Minibinder variants against glycine cleavage system H protein

The target is glycine cleavage system H protein, the small lipoyl-bearing carrier that shuttles intermediates during glycine breakdown.

Target sequence: MAVPSEFKYSKEHEWVKIENNVATIGITEYAQNELGDIVFVELPETDDELNEGDTFGSVESVKTVSELYAPISGKIVEVNEELEDSPEFVNESPYEKAWMVKIEISDDSQLEELLSADQYSEMIGE

Starting binder, a 71-residue helical miniprotein: SLADRLAMFMRVYDFLRENLPPEFARRLMRLILALRRSGDFREHRAEFREFFAEVREQLGRQEREERRRNQ

Folding the sequences together gives this model.
């Protein structure tokens, strides 16, 4: 319901936690509620380069395969391999256990385009 | 955890029983029991992924057929 106030958000329902020059990415509580039970998560490799808006992976529910979109440009420096074994973390702990990738940011200006917690909450009607 | 994943698959099993031909729920149950025995989802990942792709295909067919009946 309440989203972490310290995170930034995309219109594609990804959350972004920024620490120094590294962004940690996952999907929101709202997104996982809309998808239902997650049976698979497909994630990229470390060292992959992403441009803002690129797909970087997917989440699969019983009914739907949904793409994951990079909210910022950068290089993937870490991937949560635990989600391959435990996709249910996406439903159970979207903001903590179910972080997906960490990106070393290549373009700081893109952070200004992300939504604040208040803006994202307004967008999803909360 | 394995227990949480098994619980999720049991919810899916109930959904399949109610919505698809009975062979889908039976096949999922066999996969669930195999996973419980091994304790290691990585050993079964490909089988589950193939199964869920078949489920999505079947759901798509039923949605298309339902739309035709409602025209």
């Amino acid at each position: 319901m309440a989203v972490p106030s310290e995170f930034k958000y995309s219109k594609e329902h990804e959350w972004v936690k920024i620490e120094n020059n590294v962004a940690t990415i996952g999907i929101t509580e709202y997104a996982q509620n809309e998808l239902g039970d997650i049976v698979f998560v497909e994630l990229p490799e470390t060292d992959d380069e992403l441009n803002e808006g690129d797909t970087f992976g997917s989440v699969e529910s019983v009914k739907t395969v949904s793409e994951l979109y990079a909210p910022i440009s950068g290089k993937i420096v870490e991937v949560n391999e635990e989600l391959e074994d435990s996709p249910e973390f996406v439903n159970e702990s979207p903001y903590e256990k179910a972080w997906m990738v960490k990106i070393e940011i290549s373009d700081d200006s893109q952070l200004e385009e992300l939504l604040s917690a208040d803006q994202y909450s307004e967008m999803i009607g909360e | 955890s394995l227990a949480d994943r098994l619980a999720m698959f049991m919810r899916v099993y109930d959904f399949l029983r109610e919505n698809l031909p009975p062979e889908f729920a039976r096949r999922l149950m066999r996969l669930i029991l195999a996973l419980r025995r091994s304790g290691d989802f990585r050993e079964h990942r490909a089988e589950f992924r193939e199964f869920f792709a078949e489920v999505r295909e079947q759901l798509g067919r039923q949605e298309r057929e339902e739309r035709r009946r409602n025209q």

The target's site combines a hydrophobic patch (V39, F40, V62, P87) with many acidic residues (D37, E42, E60, E84, D85, E88, E92). The binder meets it with helices 1 and 3. All structures and binding outcomes here are computed, and none is backed by experiment. Each mutant is made from and compared with the reference, the best design so far. Residues belong to the binder unless marked as the target's.

1. R56S brings a large predicted decline from the reference. On helix 3, R56 forms a salt bridge with target E60, hydrogen-bonds to the backbone of target S61 and lies along target V62 through V65. The mutant has no reliable bound model, probably because serine lacks both the reach and the charge for these contacts.

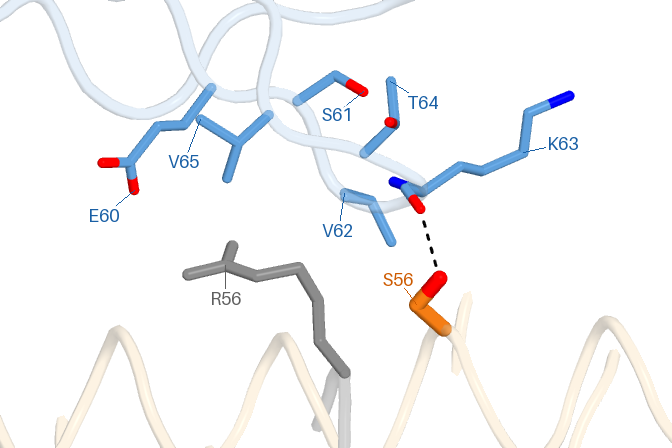
R56S beside target E60 through V65, with the old side chain gray, the new one orange and target residues blue. Only one of the repeated predictions is pictured each time, with dashes for its possible hydrogen bonds; the discussion ignores those that don't recur across predictions.

2. With R5P and R49L, predicted binding deteriorates sharply. R5 on helix 1 pairs with target E88, while R49 on helix 3 covers target F40 and pairs with target E42 and E60. The mutant cannot be placed with confidence. Both swaps remove charge that complements the site, and proline may disturb the helix, but their effects cannot be separated.

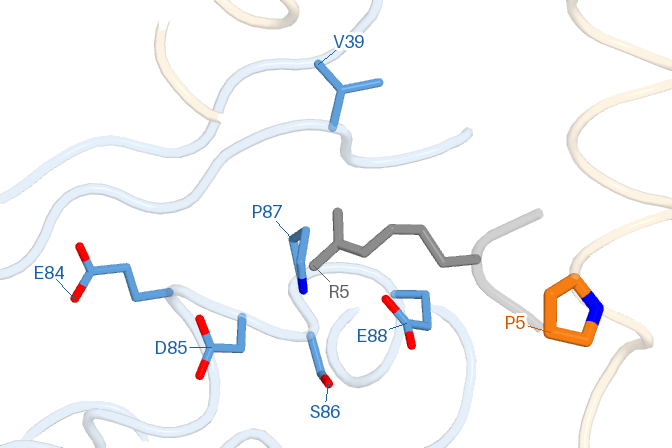
R5P, overlaid on the reference's pose, near target V39 and E84 through E88.

3. As far as predicted binding goes, R5Y is detrimental. Besides its salt bridge, R5 touches target P87 and hydrogen-bonds to the backbone of target D85. No dependable pose emerges with tyrosine, whose broad, rigid ring may fit here less well than a flexible chain.

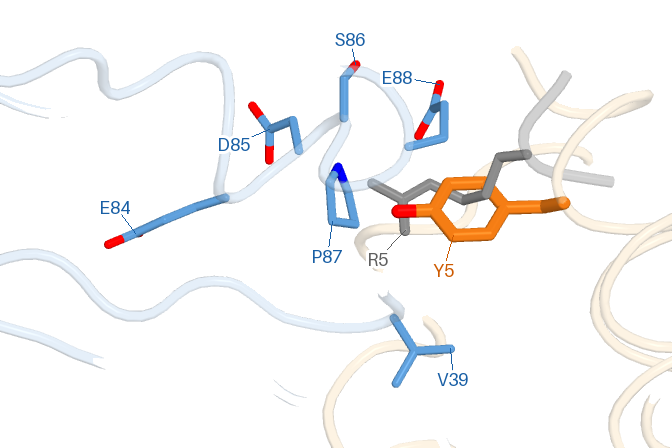
R5Y near target D85, P87 and E88.

4. The D4N and R5L swaps are predicted to help greatly, and this mutant becomes the reference. D4 sits near the like charge of target E92, whereas neutral N4 rests against target E88. L5 gives up arginine's polar bonds and nestles against target P87 and E88. Helix 3 gains contact too: F41 with target P87, R49 with target E60 and F52 with target V62. Less repulsion and better aliphatic packing are both plausible causes, and neither swap is isolated.

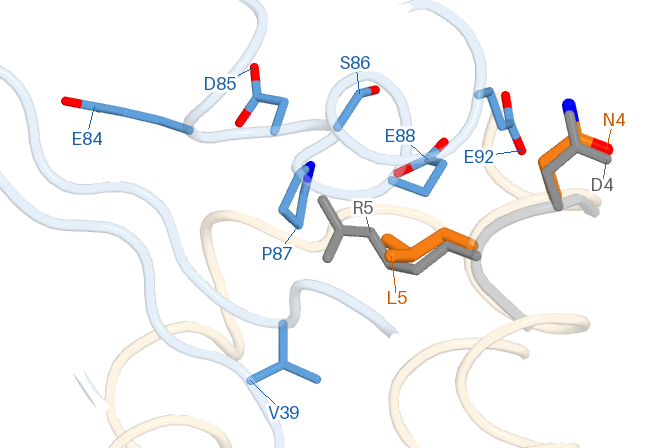
D4N and R5L near target D85, P87, E88 and E92.

5. N4S with R49E gives a steep drop in predicted affinity. N4's contact with target E88 and R49's salt bridges give way to an uncertain pose. Glutamate would likely repel target E42 and E60, though the serine may contribute as well.

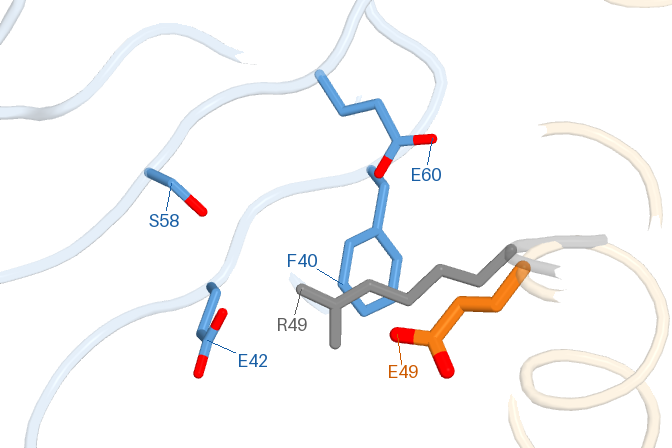
R49E near target F40, E42, S58 and E60.

6. For N4S with M8F, modelled binding falls far below the reference. M8 on helix 1 lies against target D37 and V39, and N4 against target E88. The mutant has no trustworthy placement. A ring may crowd the space that methionine fits, but N4S again clouds the attribution.

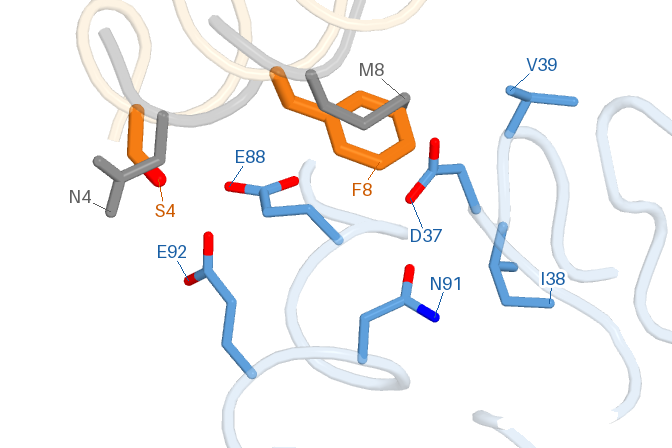
M8F and N4S near target D37, I38, V39, E88 and E92.

7. For predicted binding, R42M is roughly neutral, and the reference keeps R42. This helix 3 arginine forms a salt bridge with target D85, while methionine simply leans on target E84 and D85. Packing of R49 on target E60 and of F52 on target V62 also lapses. The salt bridge appears dispensable, or the new packing makes up for it.

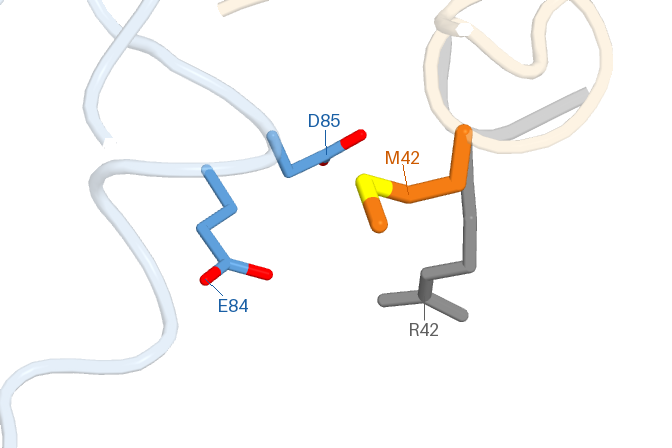
R42M beside target E84 and D85.

8. The R11F swap is predicted to hurt badly. R11 on helix 1 forms a salt bridge with target D37, whereas phenylalanine finds no lasting partner. F41, F48 and F52 gain contact with target F40, but F15 leaves target V62 and L59 leaves target K63. The added aromatic packing apparently cannot repay these losses.

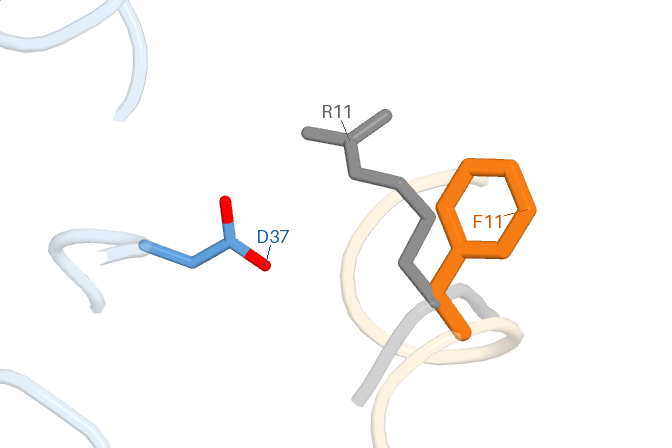
R11F beside target D37.

9. R56N produces a large decline in computed affinity. The bound arrangement becomes uncertain. Asparagine can form hydrogen bonds, but it is neutral and probably too short to span target E60 through V65 as arginine does.

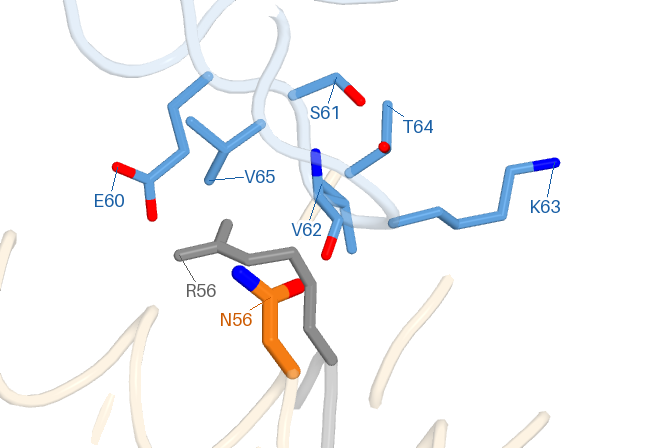
R56N beside target E60 through V65.

10. With R56I, predicted binding deteriorates severely. Isoleucine might suit the target's nearby valines, yet it cannot bond with target E60 or the S61 backbone, and no convincing pose results. Alongside serine and asparagine, it suggests that this position needs arginine's combination of length and charge.

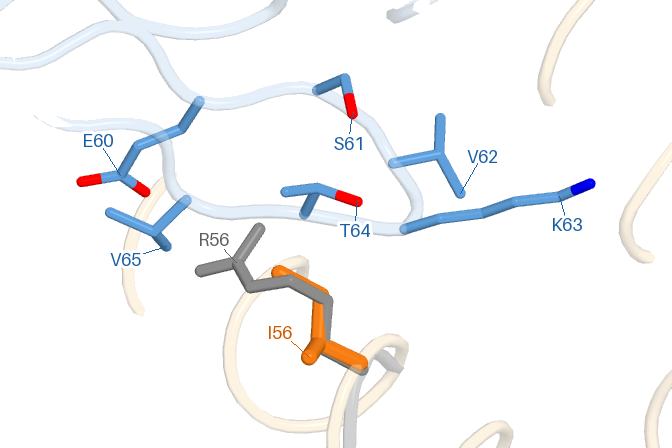
R56I, overlaid on the reference's pose, beside target E60 through V65.

11. In terms of modelled binding, N4T is detrimental. Threonine touches target E88 just as asparagine does. F41, F48 and F52 pick up target F40, while R49 stops packing against target E60. These contacts do not clearly explain the decline.

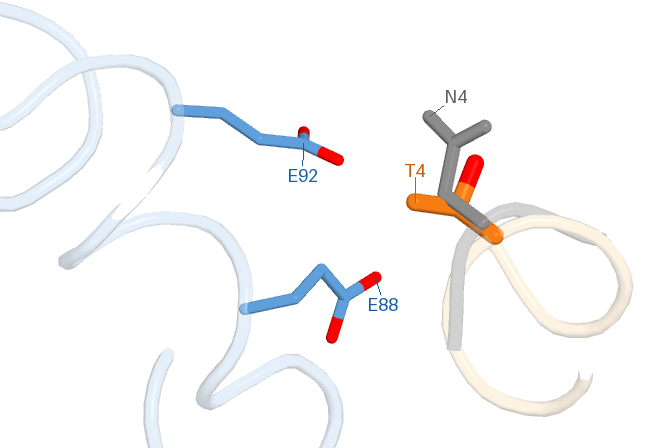
N4T near target E88 and E92.

12. The M8R and F52Y swaps are expected to hurt binding greatly. M8 and the helix 3 residue F52 both cover target V39, and F52 also reaches target V62. The mutant has no well-defined pose. Burying a charge or a hydroxyl against these valines may be costly, and either swap could be responsible.

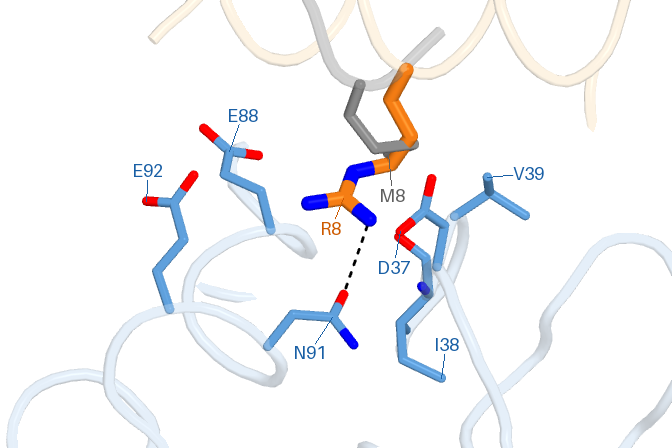
M8R near target D37, I38, V39, E88 and E92.

13. R11Y with F41Y shows a predicted decline from the reference. Y11 loses the salt bridge to target D37 and makes no stable contact in its place. On helix 3, Y41 keeps phenylalanine's contacts with target D85 and P87 and adds a hydrogen bond to the backbone of target V39. Given R11F, position 11 is the likelier cause.

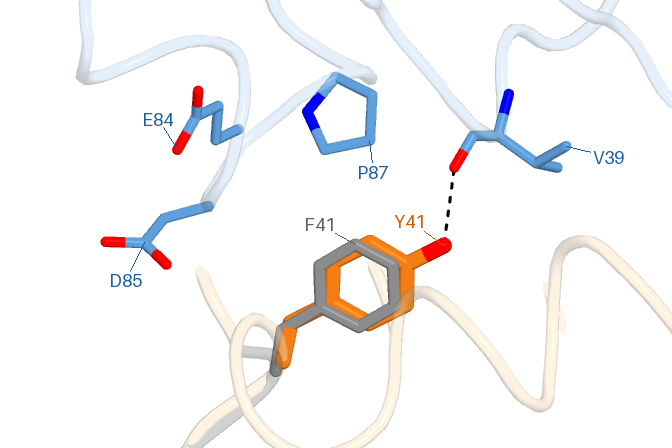
F41Y near target V39, E84, D85 and P87.

14. With R11D, computed binding weakens. Aspartate only grazes target D37, and the salt bridge is gone. Meanwhile M8 gains target I38 and R42 pairs with target E84, which may explain why the decline is milder than with phenylalanine despite the like charge.

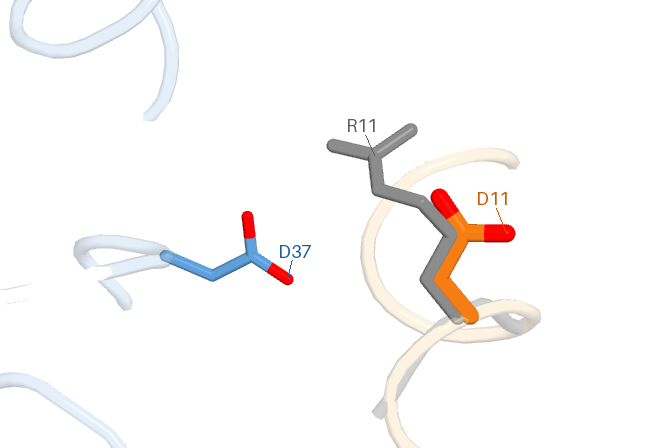
R11D beside target D37.

15. As far as predicted binding goes, F41Y alone is beneficial, and it joins the reference. The ring still rests on target D85 and P87, and the added hydroxyl probably supplies the gain by bonding to the backbone of target V39. M8 also gains target I38 and R42 pairs with target E84, while L59 leaves target K63. This points to R11Y as the liability in mutant 13.

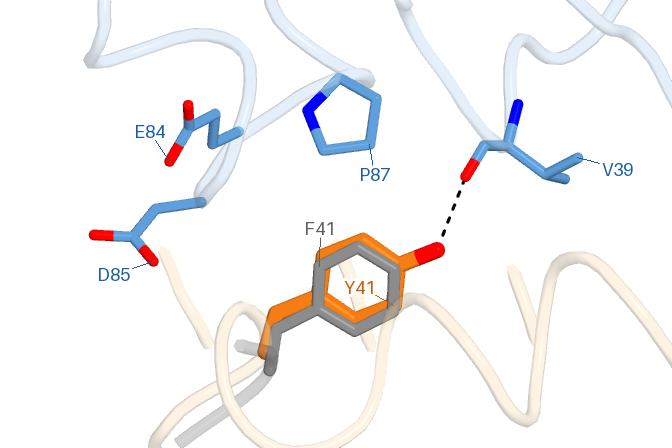
F41Y among target V39, E84, D85 and P87.

16. The V12I swap is predicted to help and is carried into the reference. On helix 1, both side chains touch target V62, and the only other difference is the loss of R42's salt bridge to target E84. Isoleucine's extra carbon may fill the space against the valine more snugly, though the contacts alone do not show this.

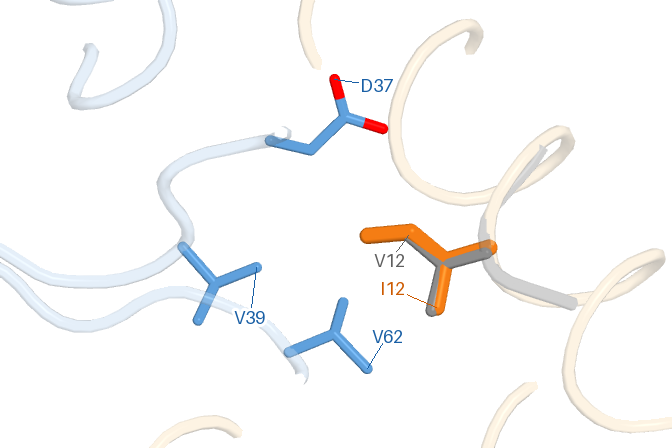
V12I near target D37, V39 and V62.

17. L5F brings a large fall in predicted affinity. Leucine touches target P87 and E88, while phenylalanine keeps only P87. N4 loses target E92, its partner in the current reference, and M8 loses target I38. As with tyrosine here, a ring may be too bulky to let the start of helix 1 settle.

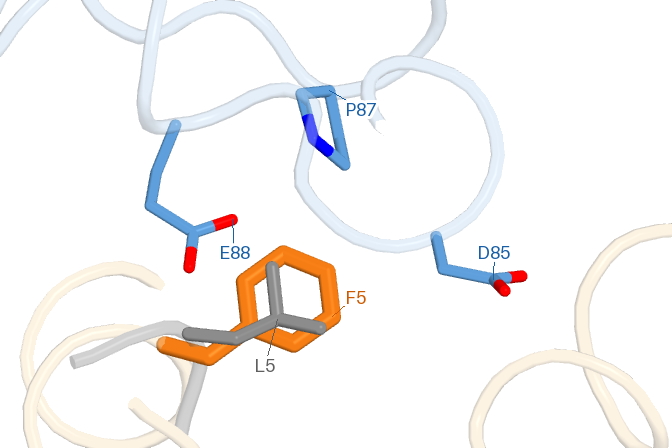
L5F near target D85, P87 and E88.

18. With F52R, modelled binding deteriorates sharply. Phenylalanine covers target V39 and V62, and with arginine the binder has no reliable placement. Although the site is acidic overall, this spot is hydrophobic and probably cannot accommodate a charge.

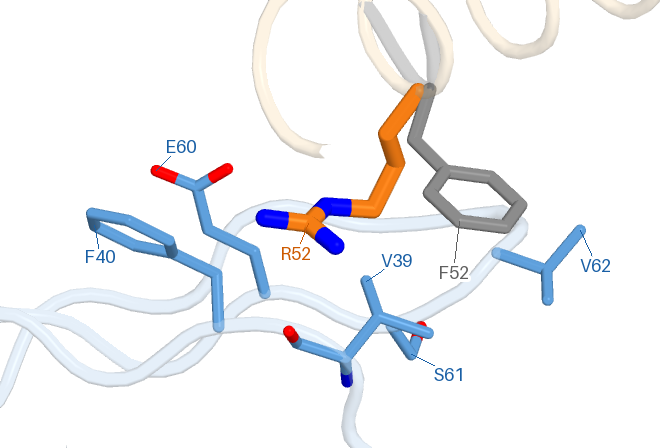
F52R, overlaid on the reference's pose, near target V39, F40, E60 and V62.

The best design overall is mutant 16, which carries D4N, R5L, V12I and F41Y. Its interface is confidently modelled, and its predicted binding is far better than that of the starting binder.

Final sequence: SLANLLAMFMRIYDFLRENLPPEFARRLMRLILALRRSGDYREHRAEFREFFAEVREQLGRQEREERRRNQ

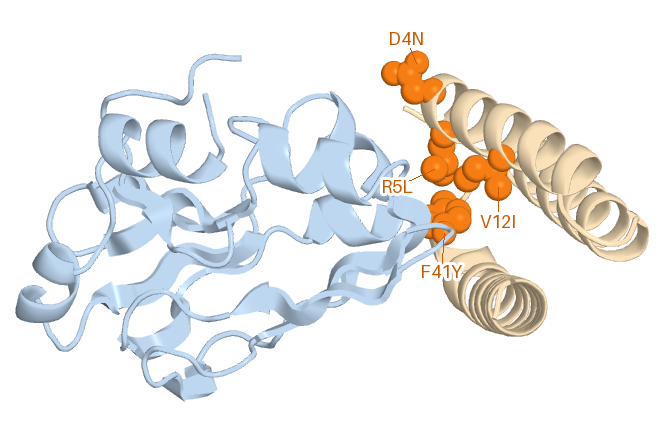
The whole final complex, with the target pale blue, the binder pale orange and side chains that differ from the start as orange spheres.

Against this target, the predictions favor hydrophobic packing flanked by well-placed arginines. M8, I12, F15 and F52 cover the patch around target V39 and V62, L5 suits target P87, and Y41 combines ring packing with a hydrogen bond to the target's backbone. Arginine is preferred at 56, facing target E60 and the adjoining loop, and at 11, facing target D37. R49 probably matters too, although it is swapped only in combination, as is M8. R45 engages target F40, V41 and E84 but is untested, while position 42 tolerates methionine. At position 4, near target E88 and E92, neutral asparagine is preferred over threonine and possibly over aspartate.

The predictions disfavor shortening R56, replacing R11, putting an aromatic ring at position 5 and placing a charge at position 52.